Designing a nanobody against a Mycobacteroides WXG100 protein

The target is a WXG100 family type VII secretion protein from Mycobacteroides, possibly a single domain of it. The site is a largely helical surface with charged, polar and nonpolar side chains.

Target sequence: MDGRSDSGGVIRVRPEELHHSAAMLHEIAQDLKTAHGQAHGQLTDLLSEFGEGPARSMLAEHLSTWEEETRSHHEHLTGQAEFHTTMAHKFVEIDKL

Starting nanobody sequence: QVQLVESGGGLVQPGGSLRLSCVASGFTSSLGYANWFRQAPGKEREFVAGVYDFFGTTYYADSVKGRFTVSRDDAKNTVYLQMNSLKPEDTGVYYCKRHPRRNGEALWGQGTQVTVSS

Here is the predicted structure of the unmutated complex.
């Protein structure tokens, strides 16, 4: 059931396009996590080959920073996806007026 | 307003085992990853083990690899350190360090004493 109205001069975004965009953003977020996680795991294995010292500490800290950067990007993408879902619901509500 | 409490320390003979717990209370969905550190009297605090929350990867100081295992139980908001084949050199106060997500300050527990002595 399509409750959309033609208001003339108002930009319309179809709710289904917003849902598709949200799904794509979730997929991109998961792909990012998977790709970075595989590389992170390989580098984290190297920590067990280092002796105690500054080099090991620096690598551990860099890997922690990189994980946090990836988490931040992942949360940004999933947040954008949730925003698109919310907008889709709001446009349906507006069309019912 | 997250609080961290370590427990599980004690006195054990060489070759023995202990399991440390780091329980987080409060709004724990803001916590990201965890590390274990230890400090012997008069020495610098040193890294022991870590687990990266988002990827789930683990890593260890060379001195404990193969003897210690770090793990998580998200349902209990708890990070564990299983310590096997303990040596007198493992003696010290063990601290849990947790990082909040989104630029929060790192949090430290108060520590739990581990003493390995014959």
């Amino acid at each position: 059931m399509d409750g959309r109205s033609d208001s003339g001069g108002v930009i319309r975004v179809r709710p289904e396009e917003l849902h598709h965009s949200a799904a794509m953003l979730h997929e991109i977020a998961q792909d990012l996590k998977t790709a970075h996680g595989q590389a992170h795991g390989q580098l984290t294995d190297l920590l067990s080959e280092f002796g105690e010292g500054p080099a090991r500490s620096m690598l551990a800290e860099h890997l922690s920073t990189w994980e946090e950067e990836t988490r931040s990007h992942h949360e940004h993408l999933t947040g954008q996806a949730e925003f698109h879902t919310t907008m889709a619901h709001k446009f349906v509500e507006i069309d019912k007026l | 307003q997250v609080q961290l409490v370590e427990s599980g320390g004690g006195l054990v003979q060489p070759g023995g085992s202990l399991r440390l717990s780091c329980v987080a209370s409060g709004f724990t969905s803001s916590l990201g990853y965890a590390n274990w550190f230890r400090q012997a009297p008069g020495k610098e605090r040193e890294f022991v083990a870590g687990v990266y929350d988002f990827f789930g990867t683990t890593y260890y100081a060379d001195s404990v690899k193969g003897r210690f295992t770090v793990s998580r139980d998200d349902a209990k908001n708890t990070v564990y350190l299983q310590m096997n084949s303990l040596k007198p050199e493992d003696t010290g106060v063990y601290y849990c360090k947790r990082h909040p997500r989104r630029n929060g300050e790192a949090l430290w527990g108060q520590g739990t004493q581990v003493t390995v002595s014959s």

All structures and binding effects here are computed, not measured. Numbering runs sequentially along each chain, without an antibody scheme. Mutations are always in the nanobody, and each mutant is compared with the parent, the best design so far.

1. What does Tyr33→Gly do in CDR1? The starting design has no reliable pose, so the tyrosine's contacts are unknown. Predicted binding is improved, and this mutant becomes the parent. Gly33 makes no lasting contact, which suggests that the bulky ring was obstructing the fit.

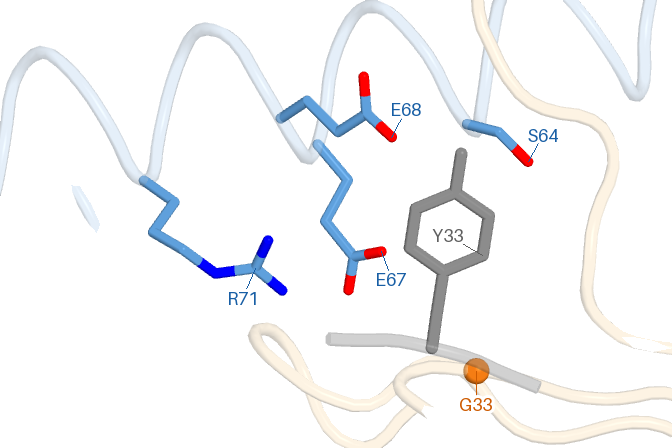
Tyr33→Gly near target Ser64, Glu67, Glu68 and Arg71, with the old side chain gray, the new orange and target residues blue. Only one of the repeated predictions is pictured each time, with dashes for its possible hydrogen bonds; the text follows the consensus of the predictions, so the two can differ.

2. How does His99→Tyr + Arg102→His fare in CDR3? His99 grazes target Ser64, while Arg102 brushes Glu61, Thr65, Glu68 and Glu69. The mutant ranks far worse. No dependable pose emerges, and such light contacts explain neither the loss nor which mutation causes it.

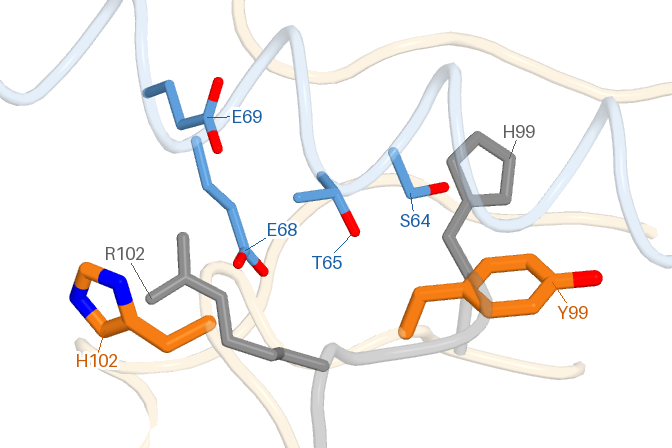
His99→Tyr + Arg102→His, overlaid on the parent's pose, near target Ser64, Thr65, Glu68 and Glu69.

3. What about Tyr52→Trp + Phe55→Tyr in CDR2? Tyr52 lies against target His40, Thr44, Leu63 and Glu67. Phe55 meets His36, Gly37, His40, Glu67 and Thr70, with a backbone hydrogen bond to Glu67. The pair comes out far ahead in the prediction and is carried forward. Trp52 adds packing on target Ser64 and a hydrogen bond to Thr44, while Tyr55 reaches Lys33 and hydrogen-bonds to Thr70. Nanobody Phe47 gains target Arg56, and Asp53 sheds a like-charge approach to Glu67, though Phe54 loses a backbone bond to Lys33. Larger rings with well-placed donors probably suit this surface, but the credit cannot be divided.

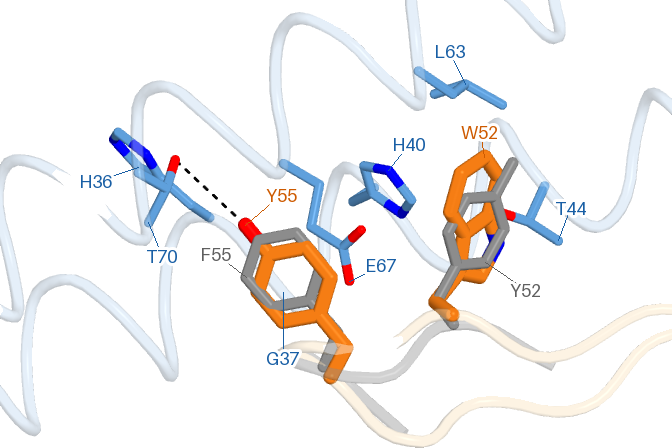
Tyr52→Trp + Phe55→Tyr among target His36, Gly37, His40, Thr44, Leu63, Glu67 and Thr70.

4. What follows from Tyr59→Val? This CDR2 tyrosine rests on target Thr44 and Leu47. The mutation is expected to hurt. Valine keeps only Thr44, apparently being too short for Leu47. Nanobody Lys97 gains a salt bridge to target Glu61, but Asp53 again approaches the like-charged Glu67.

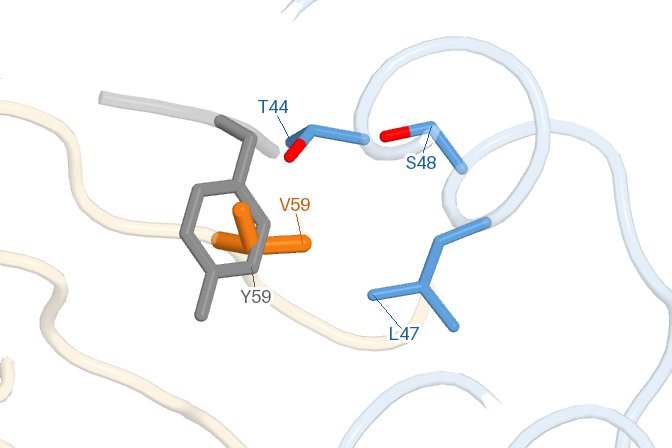
Tyr59→Val beside target Thr44, Leu47 and Ser48.

5. What is the effect of Trp52→Gln? The tryptophan covers target His40, Leu63, Ser64 and Glu67 and hydrogen-bonds to Thr44. Predicted binding is greatly reduced, with no convincing pose. Glutamine can also donate a hydrogen bond, so the broad, rigid ring is probably what is missed.

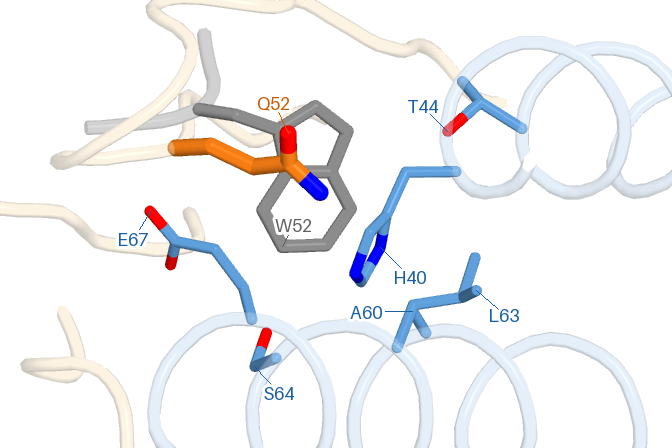
Trp52→Gln with target His40, Thr44, Leu63, Ser64 and Glu67.

6. How does Tyr55→Leu + His99→Ile compare? Tyr55 spans target Lys33, His36, Gly37, His40 and Glu67 and hydrogen-bonds to Thr70; His99 skims Ser64. The mutant ranks worse. Leucine keeps the backbone bond to Glu67 but loses Lys33, His36 and Thr70, while Ile99 meets Ala60. Nanobody Phe47 gains target Ser48, and Lys97 pairs with Glu52 but nears the like-charged Arg56. The smaller footprint at 55 is a plausible cause, though not isolated.

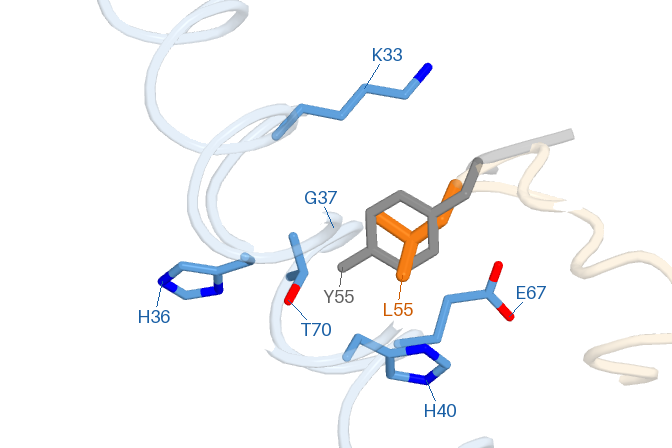
Tyr55→Leu near target Lys33, His36, Gly37, His40, Glu67 and Thr70.

7. What does Arg102→Ile do? In this parent, the arginine only brushes target Thr65. The mutation is predicted to be about neutral, and the parent stays. Isoleucine grazes Thr65 and Glu68, suggesting that the positive charge adds little despite the nearby glutamates.

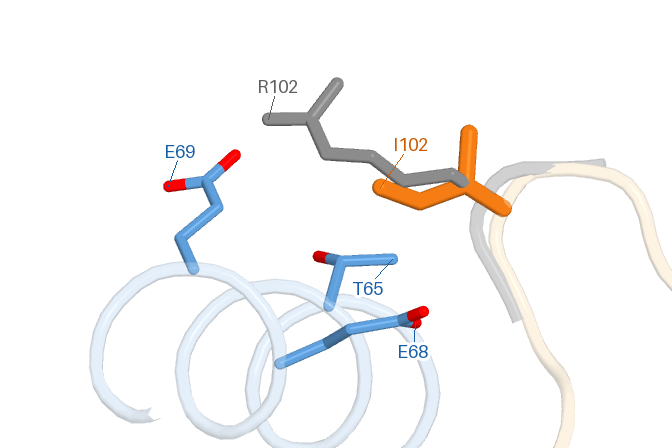
Arg102→Ile near target Thr65, Glu68 and Glu69.

8. Where does Trp52→Tyr + Arg102→Asn lead? Trp52 sits between target His40 and Leu63 and bonds to Thr44, whereas Arg102 hardly reaches Thr65. The mutant comes out far behind in the prediction and lacks a reliable pose. The smaller ring at 52 is the likelier cause, although an earlier parent did dock with tyrosine there.

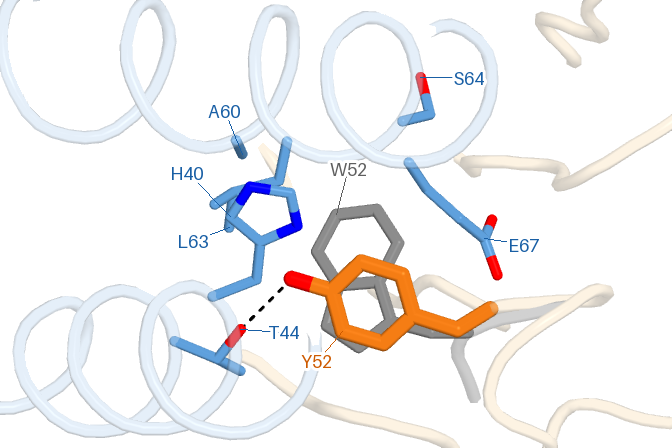
Trp52→Tyr facing target His40, Thr44, Leu63, Ser64 and Glu67.

9. And Trp52→Gln + Tyr59→Thr? Both original rings contact target Thr44, with Trp52 extending to Leu63 and Tyr59 to Leu47. The pair is predicted to be strongly deleterious, and no settled pose appears. Gln52 alone has a similar effect, so the threonine's share is unknown.

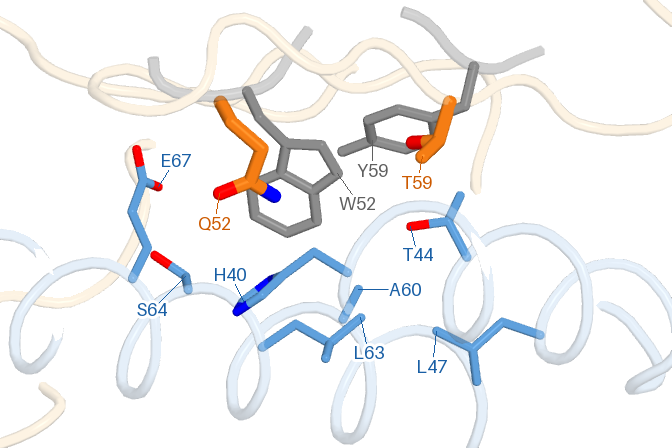
Trp52→Gln + Tyr59→Thr with target His40, Thr44, Leu47, Leu63 and Glu67.

10. What happens with Trp52→Tyr + Pro100→Arg? Trp52 occupies its patch around target Leu63, while Pro100 in CDR3 presses on Glu61 and makes a backbone hydrogen bond to Ser64. This mutant ranks far worse, without a trustworthy pose. Losing either tryptophan's surface or proline's restraint on the loop could be responsible.

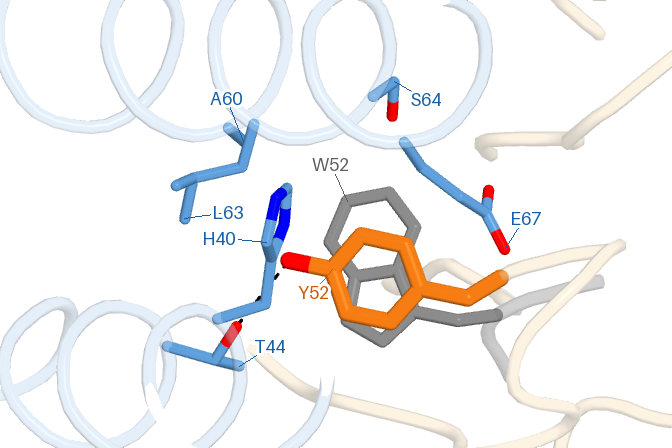
Trp52→Tyr near target His40, Thr44, Ala60, Leu63 and Ser64.

11. What comes of Tyr55→Gly? The ring lies along target Lys33, His36, Gly37 and His40, and the residue hydrogen-bonds to Glu67 and Thr70. The mutation is expected to hurt badly, leaving no clear pose. Glycine removes the packing surface and may also loosen the backbone that meets Glu67.

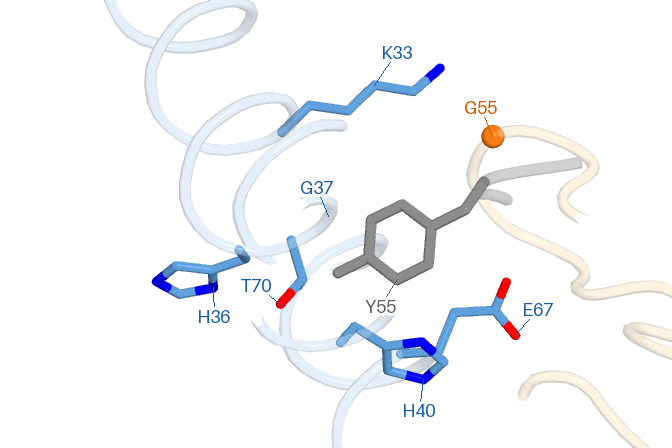
Tyr55→Gly, overlaid on the parent's pose, with target Lys33, His36, Gly37, His40, Glu67 and Thr70.

12. How does Trp52→Tyr + Arg102→His do? Trp52 contacts target His40, Thr44, Leu63, Ser64 and Glu67, and Arg102 skims Thr65. Predicted binding is much reduced. Tyr52 still touches Thr44, Leu63 and Glu67 but loses His40, Ser64 and the hydrogen bond; His102 grazes Glu68. Nanobody Phe37 and Phe47 gain packing, but Asp53 loses a salt bridge to target Arg71, and Glu46 nears the like-charged Glu52. Tyrosine seems to fill the patch less well, though histidine may contribute.

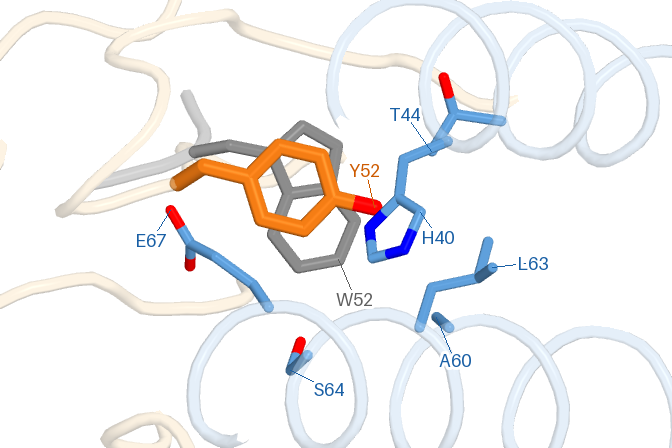
Trp52→Tyr among target His40, Thr44, Leu63, Ser64 and Glu67.

13. What does Arg102→Leu bring? The arginine has just its faint contact with target Thr65. Predicted binding is essentially unchanged, so the parent is kept. Leucine settles against Thr65, Glu68 and Glu69, but nonpolar contact with so polar a patch probably earns little.

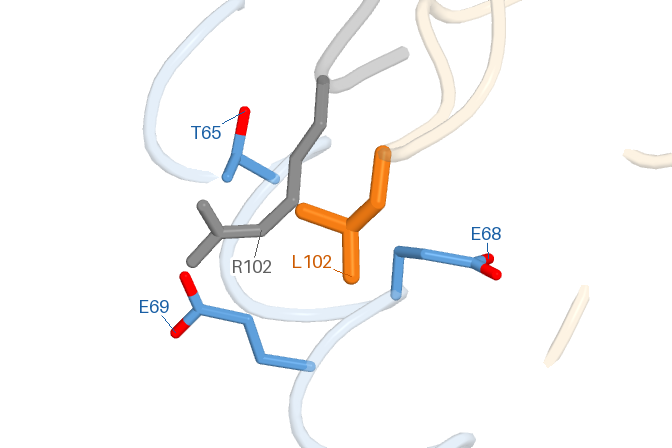
Arg102→Leu beside target Thr65, Glu68 and Glu69.

14. And Arg102→Gly? This removes the side chain that brushes target Thr65. The mutant ranks about level with the parent, which stays. Glycine has no persistent contact, implying that this side chain is dispensable.

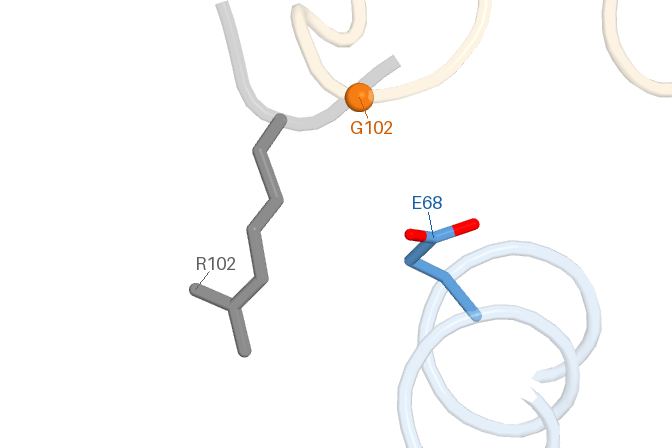
Arg102→Gly near target Glu68, with the parent overlaid on the new pose.

15. How does Tyr55→Asn fare? Tyrosine packs along the target from Lys33 to His40 and bonds to Glu67 and Thr70. The mutant falls far behind in the prediction and has no dependable pose. A short amide presumably cannot replace the ring's surface or reach.

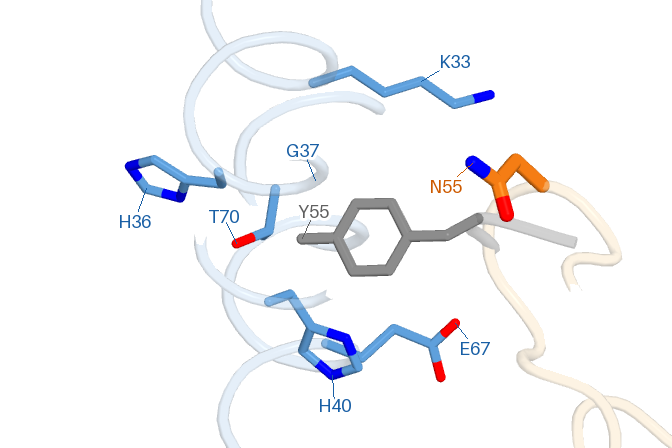
Tyr55→Asn, overlaid on the parent's pose, near target Lys33, His36, His40, Glu67 and Thr70.

16. What does Gly33→Asp do? The glycine has no regular partner on the target. The mutation is expected to help, and this mutant becomes the parent. Asp33 hydrogen-bonds to target Ser64, while nanobody Glu46, Asp62 and Arg101 gain contact with target Glu52, Ser48 and Arg71, respectively. These gains apparently outweigh placing a negative charge near Glu67.

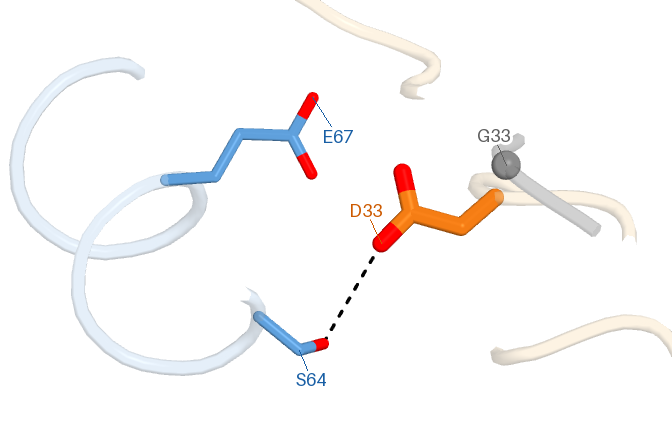
Gly33→Asp with target Ser64 and Glu67.

17. What does Tyr55→Gly do with Asp33 present? Here Tyr55 lies against target His36, Gly37 and His40 and hydrogen-bonds to Glu67 and Thr70. The mutant ranks far worse, again with no reliable pose. Asp33 seemingly cannot compensate for the missing ring.

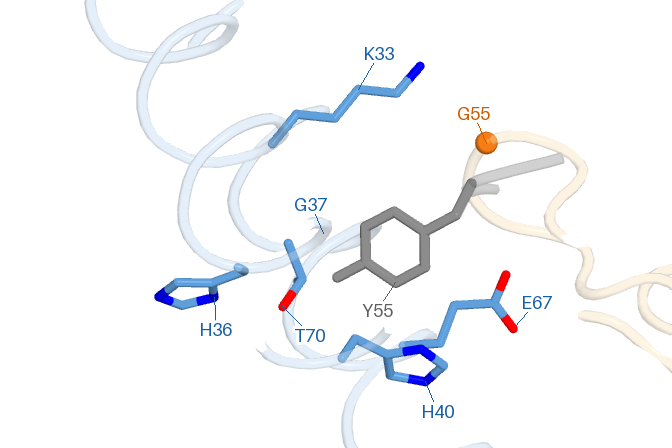
Tyr55→Gly, overlaid on the parent's pose, beside target His36, Gly37, His40, Glu67 and Thr70.

The best design overall is mutant 16, which differs from the start by Tyr33→Asp + Tyr52→Trp + Phe55→Tyr. It ranks far better than the start, and its interface is predicted with confidence.

Final nanobody sequence: QVQLVESGGGLVQPGGSLRLSCVASGFTSSLGDANWFRQAPGKEREFVAGVWDFYGTTYYADSVKGRFTVSRDDAKNTVYLQMNSLKPEDTGVYYCKRHPRRNGEALWGQGTQVTVSS

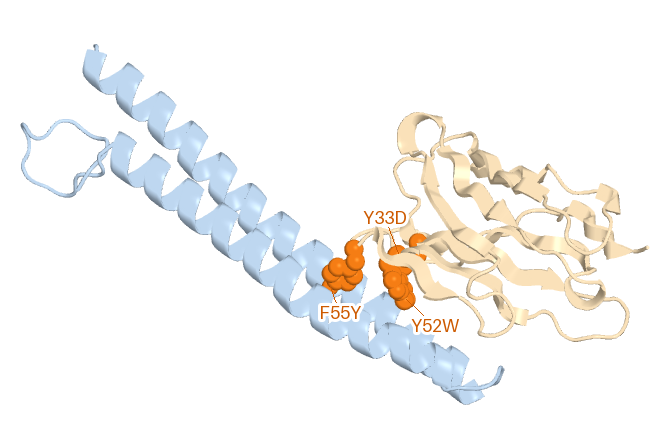
The final complex, with the target pale blue, the nanobody pale orange and the changed side chains as orange spheres.

The predictions favor an interface carried by aromatic residues in CDR2. Tryptophan at 52 covers target His40, Leu63, Ser64 and Glu67 and hydrogen-bonds to Thr44. Tyrosine at 55 lies on His36, Gly37 and His40 and bonds to Thr70, while tyrosine at 59 reaches Thr44 and Leu47. Nanobody Phe54, never mutated, contacts target Lys33, Thr70, Arg71 and His74, and the backbone at 53 to 55 hydrogen-bonds to Glu67.

At 33, the predictions favor a small side chain, best of those tried an aspartate that bonds to target Ser64. Position 102 accepts arginine, isoleucine, leucine or glycine about equally. They disfavor a bulky tyrosine at 33 and, above all, smaller replacements for the rings at 52, 55 and 59.